# Antibody Fv variants against a bacterial glutaredoxin

Target, a bacterial glutaredoxin: MAANIEIYTWSTCPFCIRAKALLDKKQAEYQEYTIDGDDVEREKMAKRANGRRSLPQIFIKDQHIGGCDDLYELEDQGKLDQLLEV

Starting antibody Fv: VH: QVQLQQWGAGLLKPSETLSLTCAVYGGSLRHDMWSWIRQPPGKGLEWIGEIFHSGFTTYNPSLKSRVTMSVDTSKNQFSLKVSSVTAADTAVYFCARREEYLHGFDVWGKGTTVTVSS VL: QSVLTQPPSASGTPGQRVSISCSGSSSINDDSWVWWYQQLPGTAPKLLIFANDKRPSGVPDRFSGSKSGTSASLAISGLRSEDEADYYCAALDSDYNTWVFGTGTKVTVL

The two are predicted to dock like this:
């Protein structure tokens, strides 16, 4: 079974694109919430993201991972593959 | 209000190693990326690289072989080394914060003038 | 190697509108952001515009940004003598990993 992955994005944000590229490289399936200009959805995201309002914000198995740099740090540490497993 | 103070030796001979340090005041190193950007005399800006608080780095490919960045979280500082300098490395060197919300360089140090003599 | 090309100079008289272009097909497209920086003589750059057209707090609304196709533009309305500076666009390269600054535009107020 694949891990549940959710990503909040702005459609043209290059750091959102960069984060998705890493997930795509891992052949991970994820639910994307594109929230350009939607302050209500951004506030919902922020409540899950420990108050962080930047994009992207990534959740794996309902755990807050963080943004693009946080995701790439996990990959650099060799920890991302394990998080993506059930 | 985040402020950056930078220092390091400003006069080098060819083949020496440039070493600069930037201290972060009024904020944490977490969540943002910490960058070095240089500007040769009369020329434009060149991004050198950036470092995360964990030590994770990304470098300009054209400089990667000669550049090392480091972070000291206990001192709230990050540093740049450029090895084997030549006259082409003569520039003003800026440290800067790439802030996570803006994704842009919103706070800059005042710059350090580095001259590589002949 | 990515290049963001700007005109080397632009000029206007006080009160005029000045526009600065920034072009580069490898770094500017529908899936990119453009940032703009102002550098006053002898100082560090200052962020003027992020995400193509948004102003950070404290930047006057007479500075505006736009992006269309492979080109972006910074406009300065109501030009003032203190706007005399160098202006740089910036974007991520096609690898989304490397920052590229534009070639720079010197704005002169006549």
């Amino acid at each position: 079974m694949a891990a549940n992955i959710e990503i909040y994005t702005w459609s043209t944000c290059p750091f959102c694109i960069r984060a998705k590229a890493l997930l795509d490289k891992k052949q991970a399936e994820y639910q994307e919430y594109t929230i350009d200009g939607d302050d209500v959805e951004r506030e919902k995201m922020a409540k899950r993201a420990n108050g962080r309002r930047s994009l992207p914000q990534i959740f794996i198995k309902d755990q807050h991972i963080g943004g693009c740099d946080d995701l790439y740090e996990l990959e650099d540490q060799g920890k991302l593959d394990q998080l993506l497993e059930v | 209000q985040v402020q950056l103070q930078q220092w390091g030796a400003g006069l080098l001979k060819p083949s020496e190693t440039l070493s600069l340090t930037c201290a972060v005041y009024g904020g944490s190193l977490r969540h943002d990326m910490w960058s070095w950007i240089r500007q040769p005399p009369g020329k434009g800006l060149e991004w050198i690289g950036e470092i995360f608080h964990s030590g994770f780095t990304t470098y300009n490919p054209s400089l990667k072989s000669r550049v090392t960045m480091s972070v000291d979280t206990s001192k709230n500082q990050f540093s740049l080394k450029v090895s084997s300098v030549t006259a082409a490395d003569t520039a003003v060197y800026f440290c800067a914060r790439r802030e996570e919300y803006l994704h842009g360089f919103d706070v800059w140090g005042k710059g350090t003038t580095v001259t590589v003599s002949s | 190697q990515s290049v963001l090309t700007q005109p080397p100079s632009a000029s206007g008289t006080p009160g005029q509108r000045v526009s600065i272009s920034c072009s580069g097909s490898s770094s500017i497209n529908d899936d990119s952001w453009v940032w703009w920086y102002q550098q006053l003589p002898g100082t560090a750059p200052k962020l003027l515009i992020f995400a193509n057209d948004k102003r950070p707090s404290g930047v006057p609304d007479r500075f505006s940004g736009s992006k269309s196709g492979t080109s972006a533009s910074l406009a300065i309305s109501g030009l003032r003598s203190e706007d005399e500076a160098d202006y740089y666009c910036a974007a991520l390269d096609s690898d989304y990993n490397t920052w590229v600054f534009g070639t720079g535009t010197k704005v002169t107020v006549l």

The site on the target comprised a largely nonpolar patch (Trp10, Thr12, Cys13, Pro14, Phe15, Ile17), an acidic helical face (Asp69, Asp70, Tyr72, Glu73, Asp76), the loop from Arg52 to Leu55, and the helical residues Arg18 and Arg42. Numbering is sequential along each chain and follows no antibody convention.

All structures and outcomes were computed, not measured. Each step was compared with the best design up to that point, termed the reference.

## 1. Heavy-chain Arg98 and Glu100, light-chain Asp30

The first step put leucine in place of heavy-chain Arg98, aspartate in place of heavy-chain Glu100 and glutamate in place of light-chain Asp30. Arg98 had touched target Phe15 and Asp69, Glu100 had engaged target Arg52 and Ser54, and Asp30 had grazed target Thr12. With these replacements applied, contact with the target was predicted to weaken greatly. No reliable binding geometry emerged, and the individual effects could not be separated.

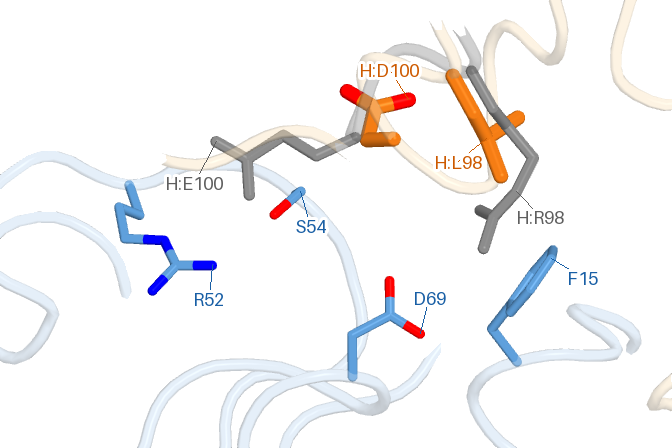
Leucine in place of heavy-chain Arg98 and aspartate in place of Glu100, overlaid on the reference pose near target Phe15, Arg52, Ser54 and Asp69 (old side chains gray, new orange, target blue). Here and below, any dashes link polar atoms that lie close in one sampled model; the text goes by what most predictions agree on, which may be fewer bonds.

## 2. Heavy-chain Arg98

Tryptophan was tested in place of heavy-chain Arg98, which lay against target Phe15 and formed a salt bridge with target Asp69. Placed in the reference, it shifted predicted binding unfavorably. The binding geometry was uncertain, but a rigid, neutral ring probably could not substitute for a flexible side chain pairing with an acid.

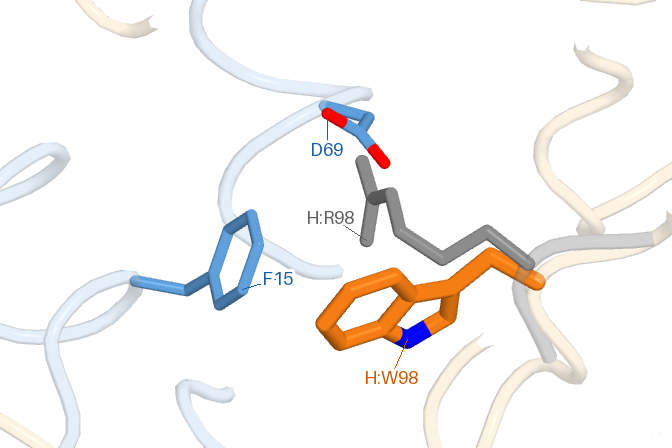
Tryptophan in place of heavy-chain Arg98, overlaid on the reference pose near target Phe15 and Asp69.

## 3. Heavy-chain Ser54

This step put histidine in place of heavy-chain Ser54, which touched and hydrogen-bonded to target Glu73. When it was modeled, the complex was strongly destabilized. New contacts could not be assigned; the ring may have been too large for a space suited to a hydroxyl.

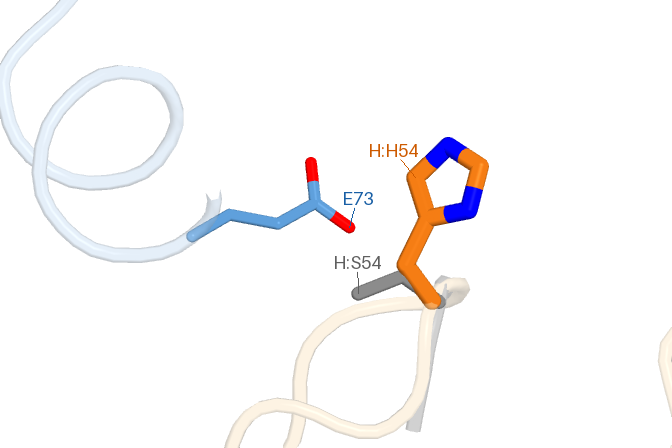
Histidine in place of heavy-chain Ser54, overlaid on the reference pose near target Glu73.

## 4. Heavy-chain Glu100

Aspartate in place of heavy-chain Glu100 was tested alone. The glutamate had formed a salt bridge with target Arg52 and a hydrogen bond with target Ser54. The predicted outcome was a much less stable complex, with no dependable geometry. Aspartate keeps the charge but is one methylene shorter, suggesting that reach mattered.

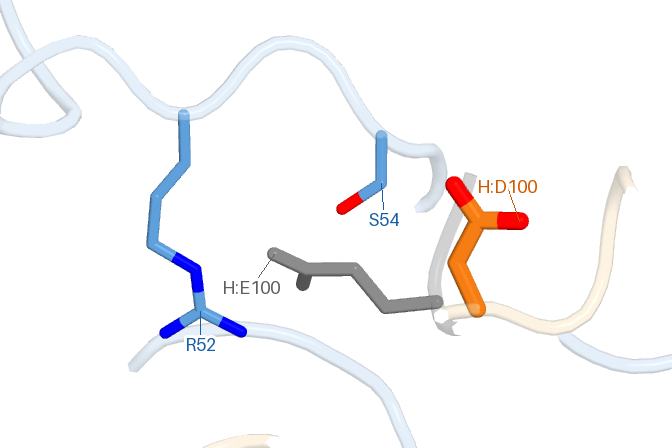
Aspartate in place of heavy-chain Glu100, overlaid on the reference pose near target Arg52 and Ser54.

## 5. Heavy-chain His103

Phenylalanine went in place of heavy-chain His103, which rested against target Phe15 and hydrogen-bonded to the backbone of target Leu55. With this replacement, contact was expected to weaken sharply. The Fv could not be placed reliably. Phenylalanine is aromatic but lacks ring nitrogens, so losing the hydrogen bond was a plausible cause.

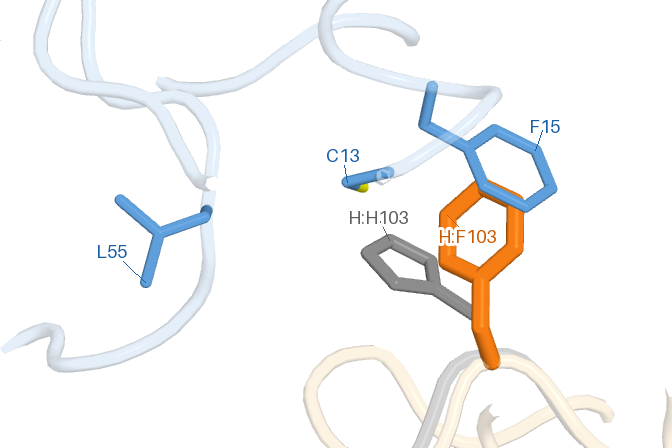
Phenylalanine in place of heavy-chain His103, overlaid on the reference pose near target Cys13, Phe15 and Leu55.

## 6. Heavy-chain Ser54, light-chain Ser32 and Tyr96

This step combined lysine in place of heavy-chain Ser54, valine in place of light-chain Ser32 and glutamine in place of light-chain Tyr96. Ser54 had bonded to target Glu73, Ser32 had brushed target Thr12, and Tyr96 had covered target Pro14 and Ile17. Placed in the reference, the set shifted computed binding very unfavorably. The geometry was unresolved, and no single replacement could be blamed.

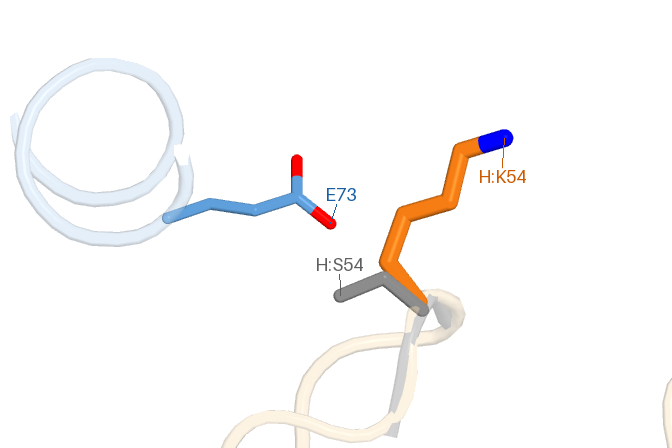
Lysine in place of heavy-chain Ser54, overlaid on the reference pose near target Glu73.

## 7. Heavy-chain Phe56

Serine was tested in place of heavy-chain Phe56, whose ring lay against target Tyr72 and Asp76. When it was modeled, the complex was greatly destabilized and its arrangement uncertain. Serine was probably too small to cover this part of the helix.

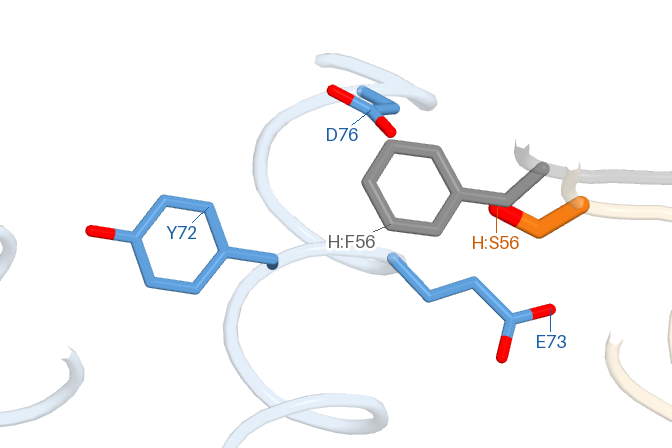
Serine in place of heavy-chain Phe56, with target Tyr72, Glu73 and Asp76.

## 8. Light-chain Asp31

Asparagine went in place of light-chain Asp31, which touched target Ile17. The predicted outcome was a more stable complex, and this variant became the reference. Asn31 kept the same contact, while heavy-chain Ser54 lost its packing against target Glu73 but retained the hydrogen bond. The contacts did not explain the gain, although a neutral amide may cost less to bury beside isoleucine than a charged group.

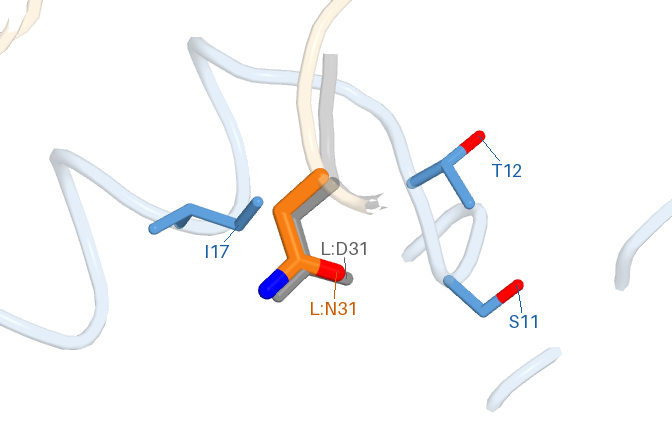
Asparagine in place of light-chain Asp31, with target Ser11, Thr12 and Ile17.

## 9. Heavy-chain His103

This step put valine in place of heavy-chain His103, the partner of target Phe15 and the target Leu55 backbone. Once it was applied, contact was predicted to weaken severely, and no trustworthy geometry remained. Like phenylalanine, valine has no side-chain group for hydrogen bonding, again suggesting that nonpolar contact was insufficient here.

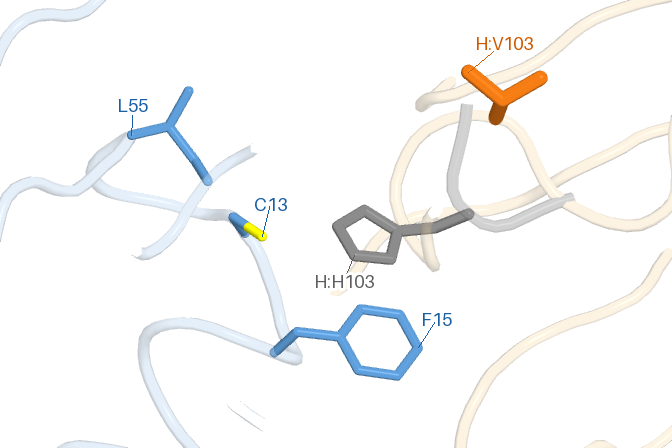
Valine in place of heavy-chain His103, overlaid on the reference pose near target Cys13, Phe15 and Leu55.

## 10. Heavy-chain Ser54, Glu100 and His103

The heavy chain received arginine in place of Ser54, aspartate in place of Glu100 and glutamine in place of His103. The old residues had hydrogen-bonded to target Glu73, Ser54 and Leu55, respectively. Introduced into the reference, the combination shifted predicted binding very unfavorably and left the contacts undefined. The aspartate, damaging alone in step 4, may have sufficed to cause this.

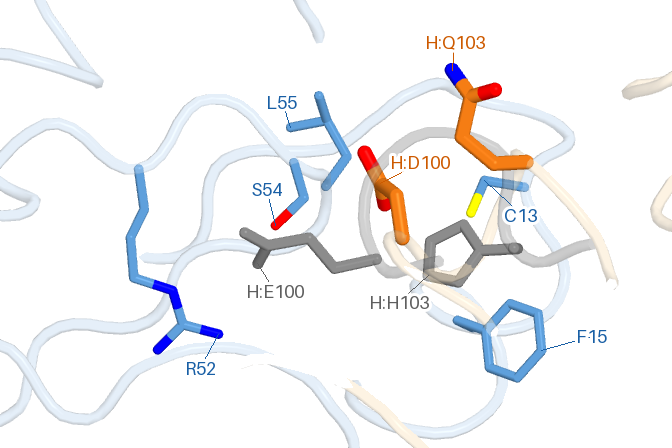
Aspartate in place of heavy-chain Glu100 and glutamine in place of His103, overlaid on the reference pose near target Phe15, Arg52, Ser54 and Leu55.

## 11. Heavy-chain Arg98 and Glu100, light-chain Tyr96

This step combined glycine in place of heavy-chain Arg98, arginine in place of heavy-chain Glu100 and glycine in place of light-chain Tyr96. Arg98 had paired with target Asp69 and Glu100 with target Arg52, while Tyr96 touched target Pro14, Ile17 and Arg18. The modeled complex was strongly destabilized, with no settled arrangement. Lost packing and repulsion from target Arg52 could both have contributed.

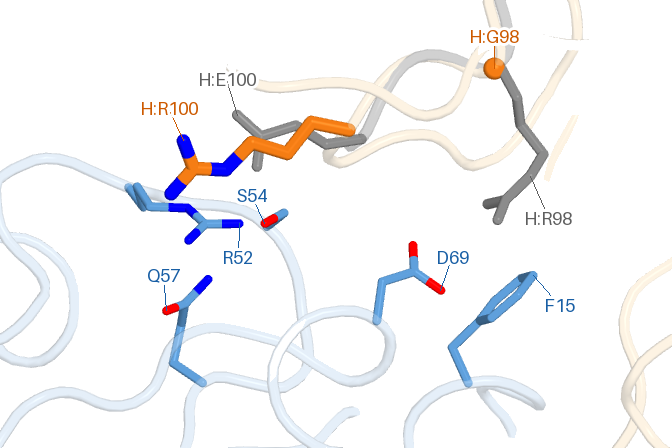
Glycine in place of heavy-chain Arg98 and arginine in place of Glu100, overlaid on the reference pose near target Phe15, Arg52, Ser54 and Asp69.

## 12. Heavy-chain Met33

Arginine was tested in place of heavy-chain Met33, which lay against target Asp69. The computed outcome was a less stable complex. Arg33 kept that contact and added a salt bridge, and light-chain Asp95 gained a backbone hydrogen bond to target Arg18, but heavy-chain Phe56 lost contact with target Tyr72. The new charge pair may have added too little to offset the disturbed packing, since heavy-chain Arg98 already paired with the same acid.

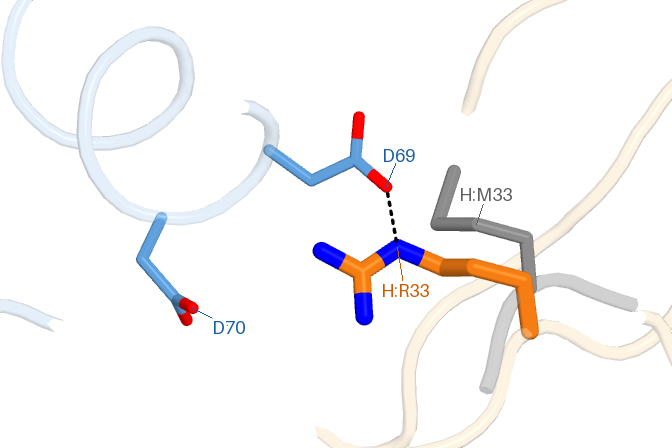
Arginine in place of heavy-chain Met33, with target Asp69 and Asp70.

## 13. Heavy-chain His31 and Tyr101, light-chain Tyr96

This step put asparagine in place of heavy-chain His31, and phenylalanine in place of both heavy-chain Tyr101 and light-chain Tyr96. His31 had touched target Arg52, Tyr101 had hydrogen-bonded to target Arg42, and Tyr96 had covered target Pro14, Ile17 and Arg18. With these applied, contact was predicted to strengthen, and all were carried into the reference.

Heavy-chain Asn31 and light-chain Phe96 kept their predecessors' partners, whereas heavy-chain Phe101 now met target Arg53 and Ser54. Light-chain Trp33 lost a hydrogen bond to the target Thr12 backbone. Removing hydroxyls may have eased burial of the rings, but this step isolated no replacement.

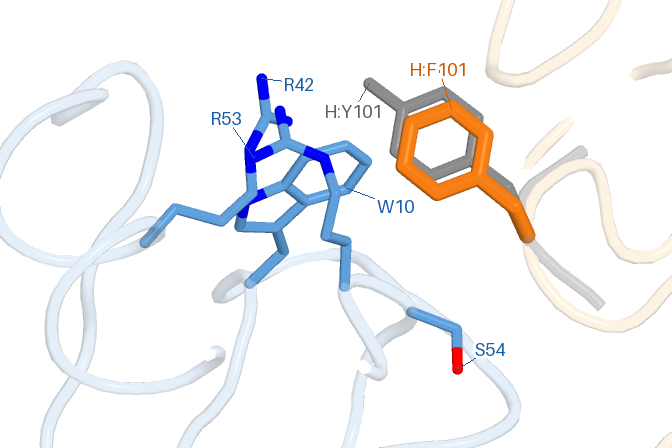
Phenylalanine in place of heavy-chain Tyr101, with target Trp10, Arg42, Arg53 and Ser54.

## 14. Light-chain Phe96

Tyrosine was returned in place of light-chain Phe96, which contacted target Pro14, Ile17 and Arg18. Placed in the reference, it shifted predicted binding very unfavorably. Tyr96 made no consistent contact with the target, although light-chain Trp33 regained its bond to the target Thr12 backbone. The hydroxyl was probably hard to accommodate in this background. Earlier designs had held tyrosine against the same patch, so the penalty seemed to depend on the accompanying heavy-chain replacements.

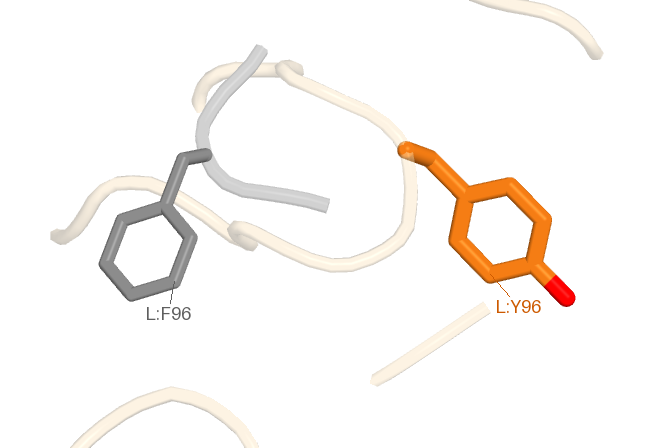
Tyrosine in place of light-chain Phe96, with the reference overlaid on the new pose and no target residue near enough to draw.

## 15. Heavy-chain Phe52

Lysine went in place of heavy-chain Phe52, which lay against target Asp69, Asp70 and Glu73. When it was modeled, the complex was stabilized, and the variant became the reference. Lys52 formed salt bridges with each of those acids, suggesting that a flexible cation suited the cluster better than a neutral ring. Heavy-chain Arg98 gave up its bridge to target Asp69, heavy-chain Phe101 reached target Trp10, and light-chain Asp95 gained a backbone hydrogen bond to target Arg18.

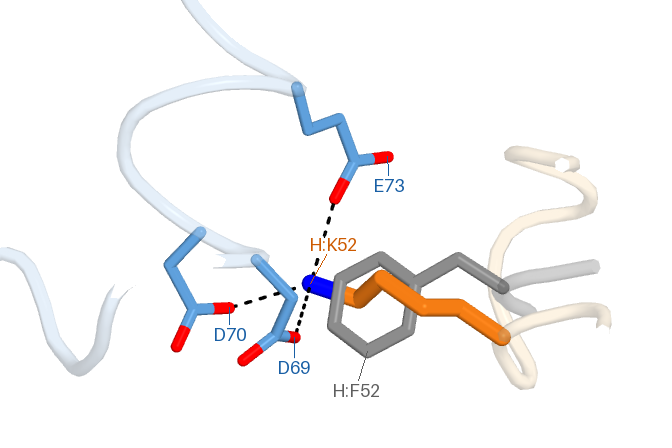
Lysine in place of heavy-chain Phe52, with target Asp69, Asp70 and Glu73.

## 16. Heavy-chain Phe56

Arginine was tested in place of heavy-chain Phe56, then touching target Tyr72, Glu73 and Asp76. The predicted outcome was destabilization of the complex. Arg56 still met target Tyr72 and Glu73 and formed a salt bridge with target Asp76, but it also approached target Arg18. Repulsion there, together with loss of the ring, may have outweighed the bridge.

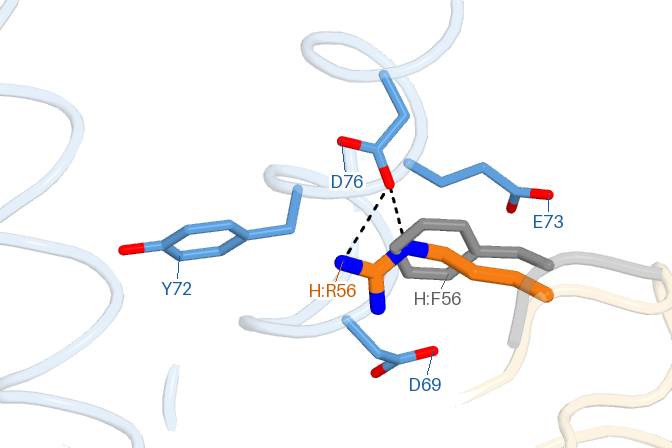
Arginine in place of heavy-chain Phe56, with target Asp69, Tyr72, Glu73 and Asp76.

## 17. Heavy-chain Lys52

This step put tyrosine in place of heavy-chain Lys52, which bridged target Asp69, Asp70 and Glu73. With it applied, contact was expected to weaken. Tyr52 hydrogen-bonded to target Asp70 and touched target Glu73, and heavy-chain Arg98 recovered its bridge to target Asp69. These contacts apparently did not compensate for the lysine's charge pairing.

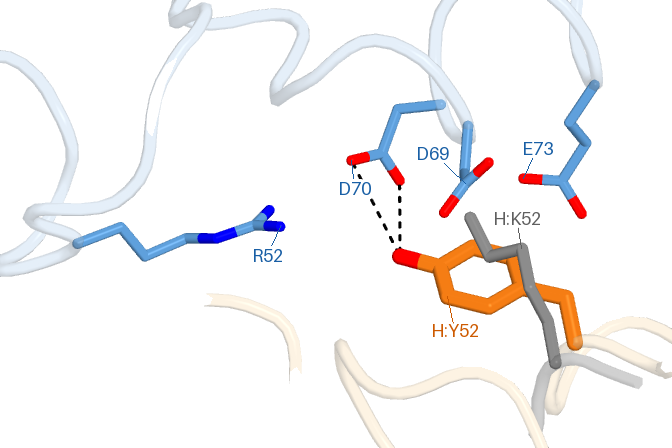
Tyrosine in place of heavy-chain Lys52, with target Arg52, Asp69, Asp70 and Glu73.

## 18. Heavy-chain Lys52

Serine went in place of heavy-chain Lys52, the partner of the same acidic cluster. Placed in the reference, it shifted computed binding unfavorably. Ser52 only grazed target Glu73. Heavy-chain Arg98 again paired with target Asp69, but heavy-chain Glu50 now lay near that acid, and some packing against target Trp10 and Thr12 was lost. Serine probably lacked both the reach and the charge to engage the cluster.

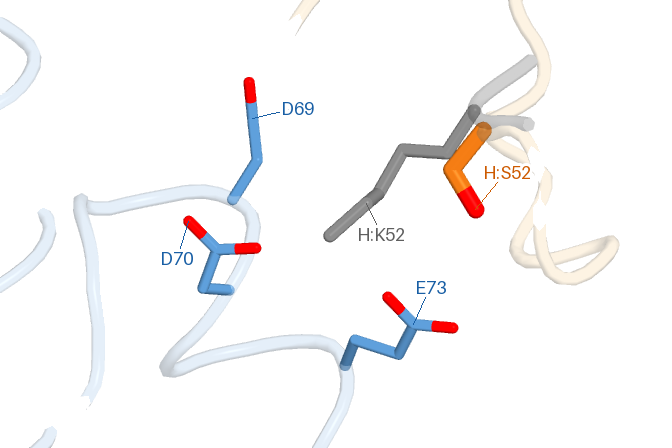
Serine in place of heavy-chain Lys52, with target Asp69, Asp70 and Glu73.

## Final design and target preferences

The best design was the reference established in step 15: VH: QVQLQQWGAGLLKPSETLSLTCAVYGGSLRNDMWSWIRQPPGKGLEWIGEIKHSGFTTYNPSLKSRVTMSVDTSKNQFSLKVSSVTAADTAVYFCARREEFLHGFDVWGKGTTVTVSS VL: QSVLTQPPSASGTPGQRVSISCSGSSSINDNSWVWWYQQLPGTAPKLLIFANDKRPSGVPDRFSGSKSGTSASLAISGLRSEDEADYYCAALDSDFNTWVFGTGTKVTVL

It carried heavy-chain Asn31, Lys52 and Phe101 with light-chain Asn31 and Phe96. Its predicted binding was far better than that of the starting Fv, and its interface was modeled with confidence.

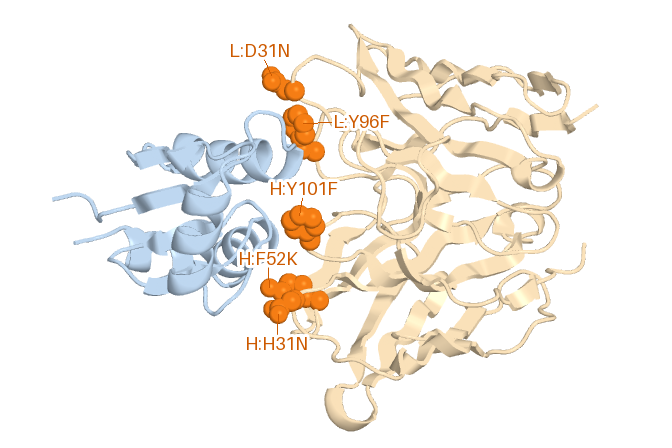
The final complex, with the target pale blue, the Fv pale orange and side chains differing from the start as orange spheres.

Along the target's acidic helix, the predictions favored a long, positive lysine at heavy-chain position 52, a small hydrogen-bonding serine at 54 and an aromatic ring at 56. Against the target's Arg52 to Leu55 loop, they favored the full reach of heavy-chain Glu100 and the polar ring of heavy-chain His103. Arginine was preferred at heavy-chain position 98, beside target Phe15, although alternatives were tested only while it also bridged target Asp69.

At the nonpolar patch, the predictions favored neutral side chains: light-chain Asn31 and Phe96. Light-chain Trp33, Trp35, Leu92 and Trp99 also covered this surface but were never varied, and heavy-chain Asn31 and Phe101 were never tested singly.

The predictions argued against shortening heavy-chain Glu100, enlarging heavy-chain Ser54, making heavy-chain His103 nonpolar or restoring the hydroxyl at light-chain position 96. They also disfavored arginine at heavy-chain positions 33 and 56 despite the new salt bridges, and rewarded added positive charge only at heavy-chain position 52, facing the acidic cluster.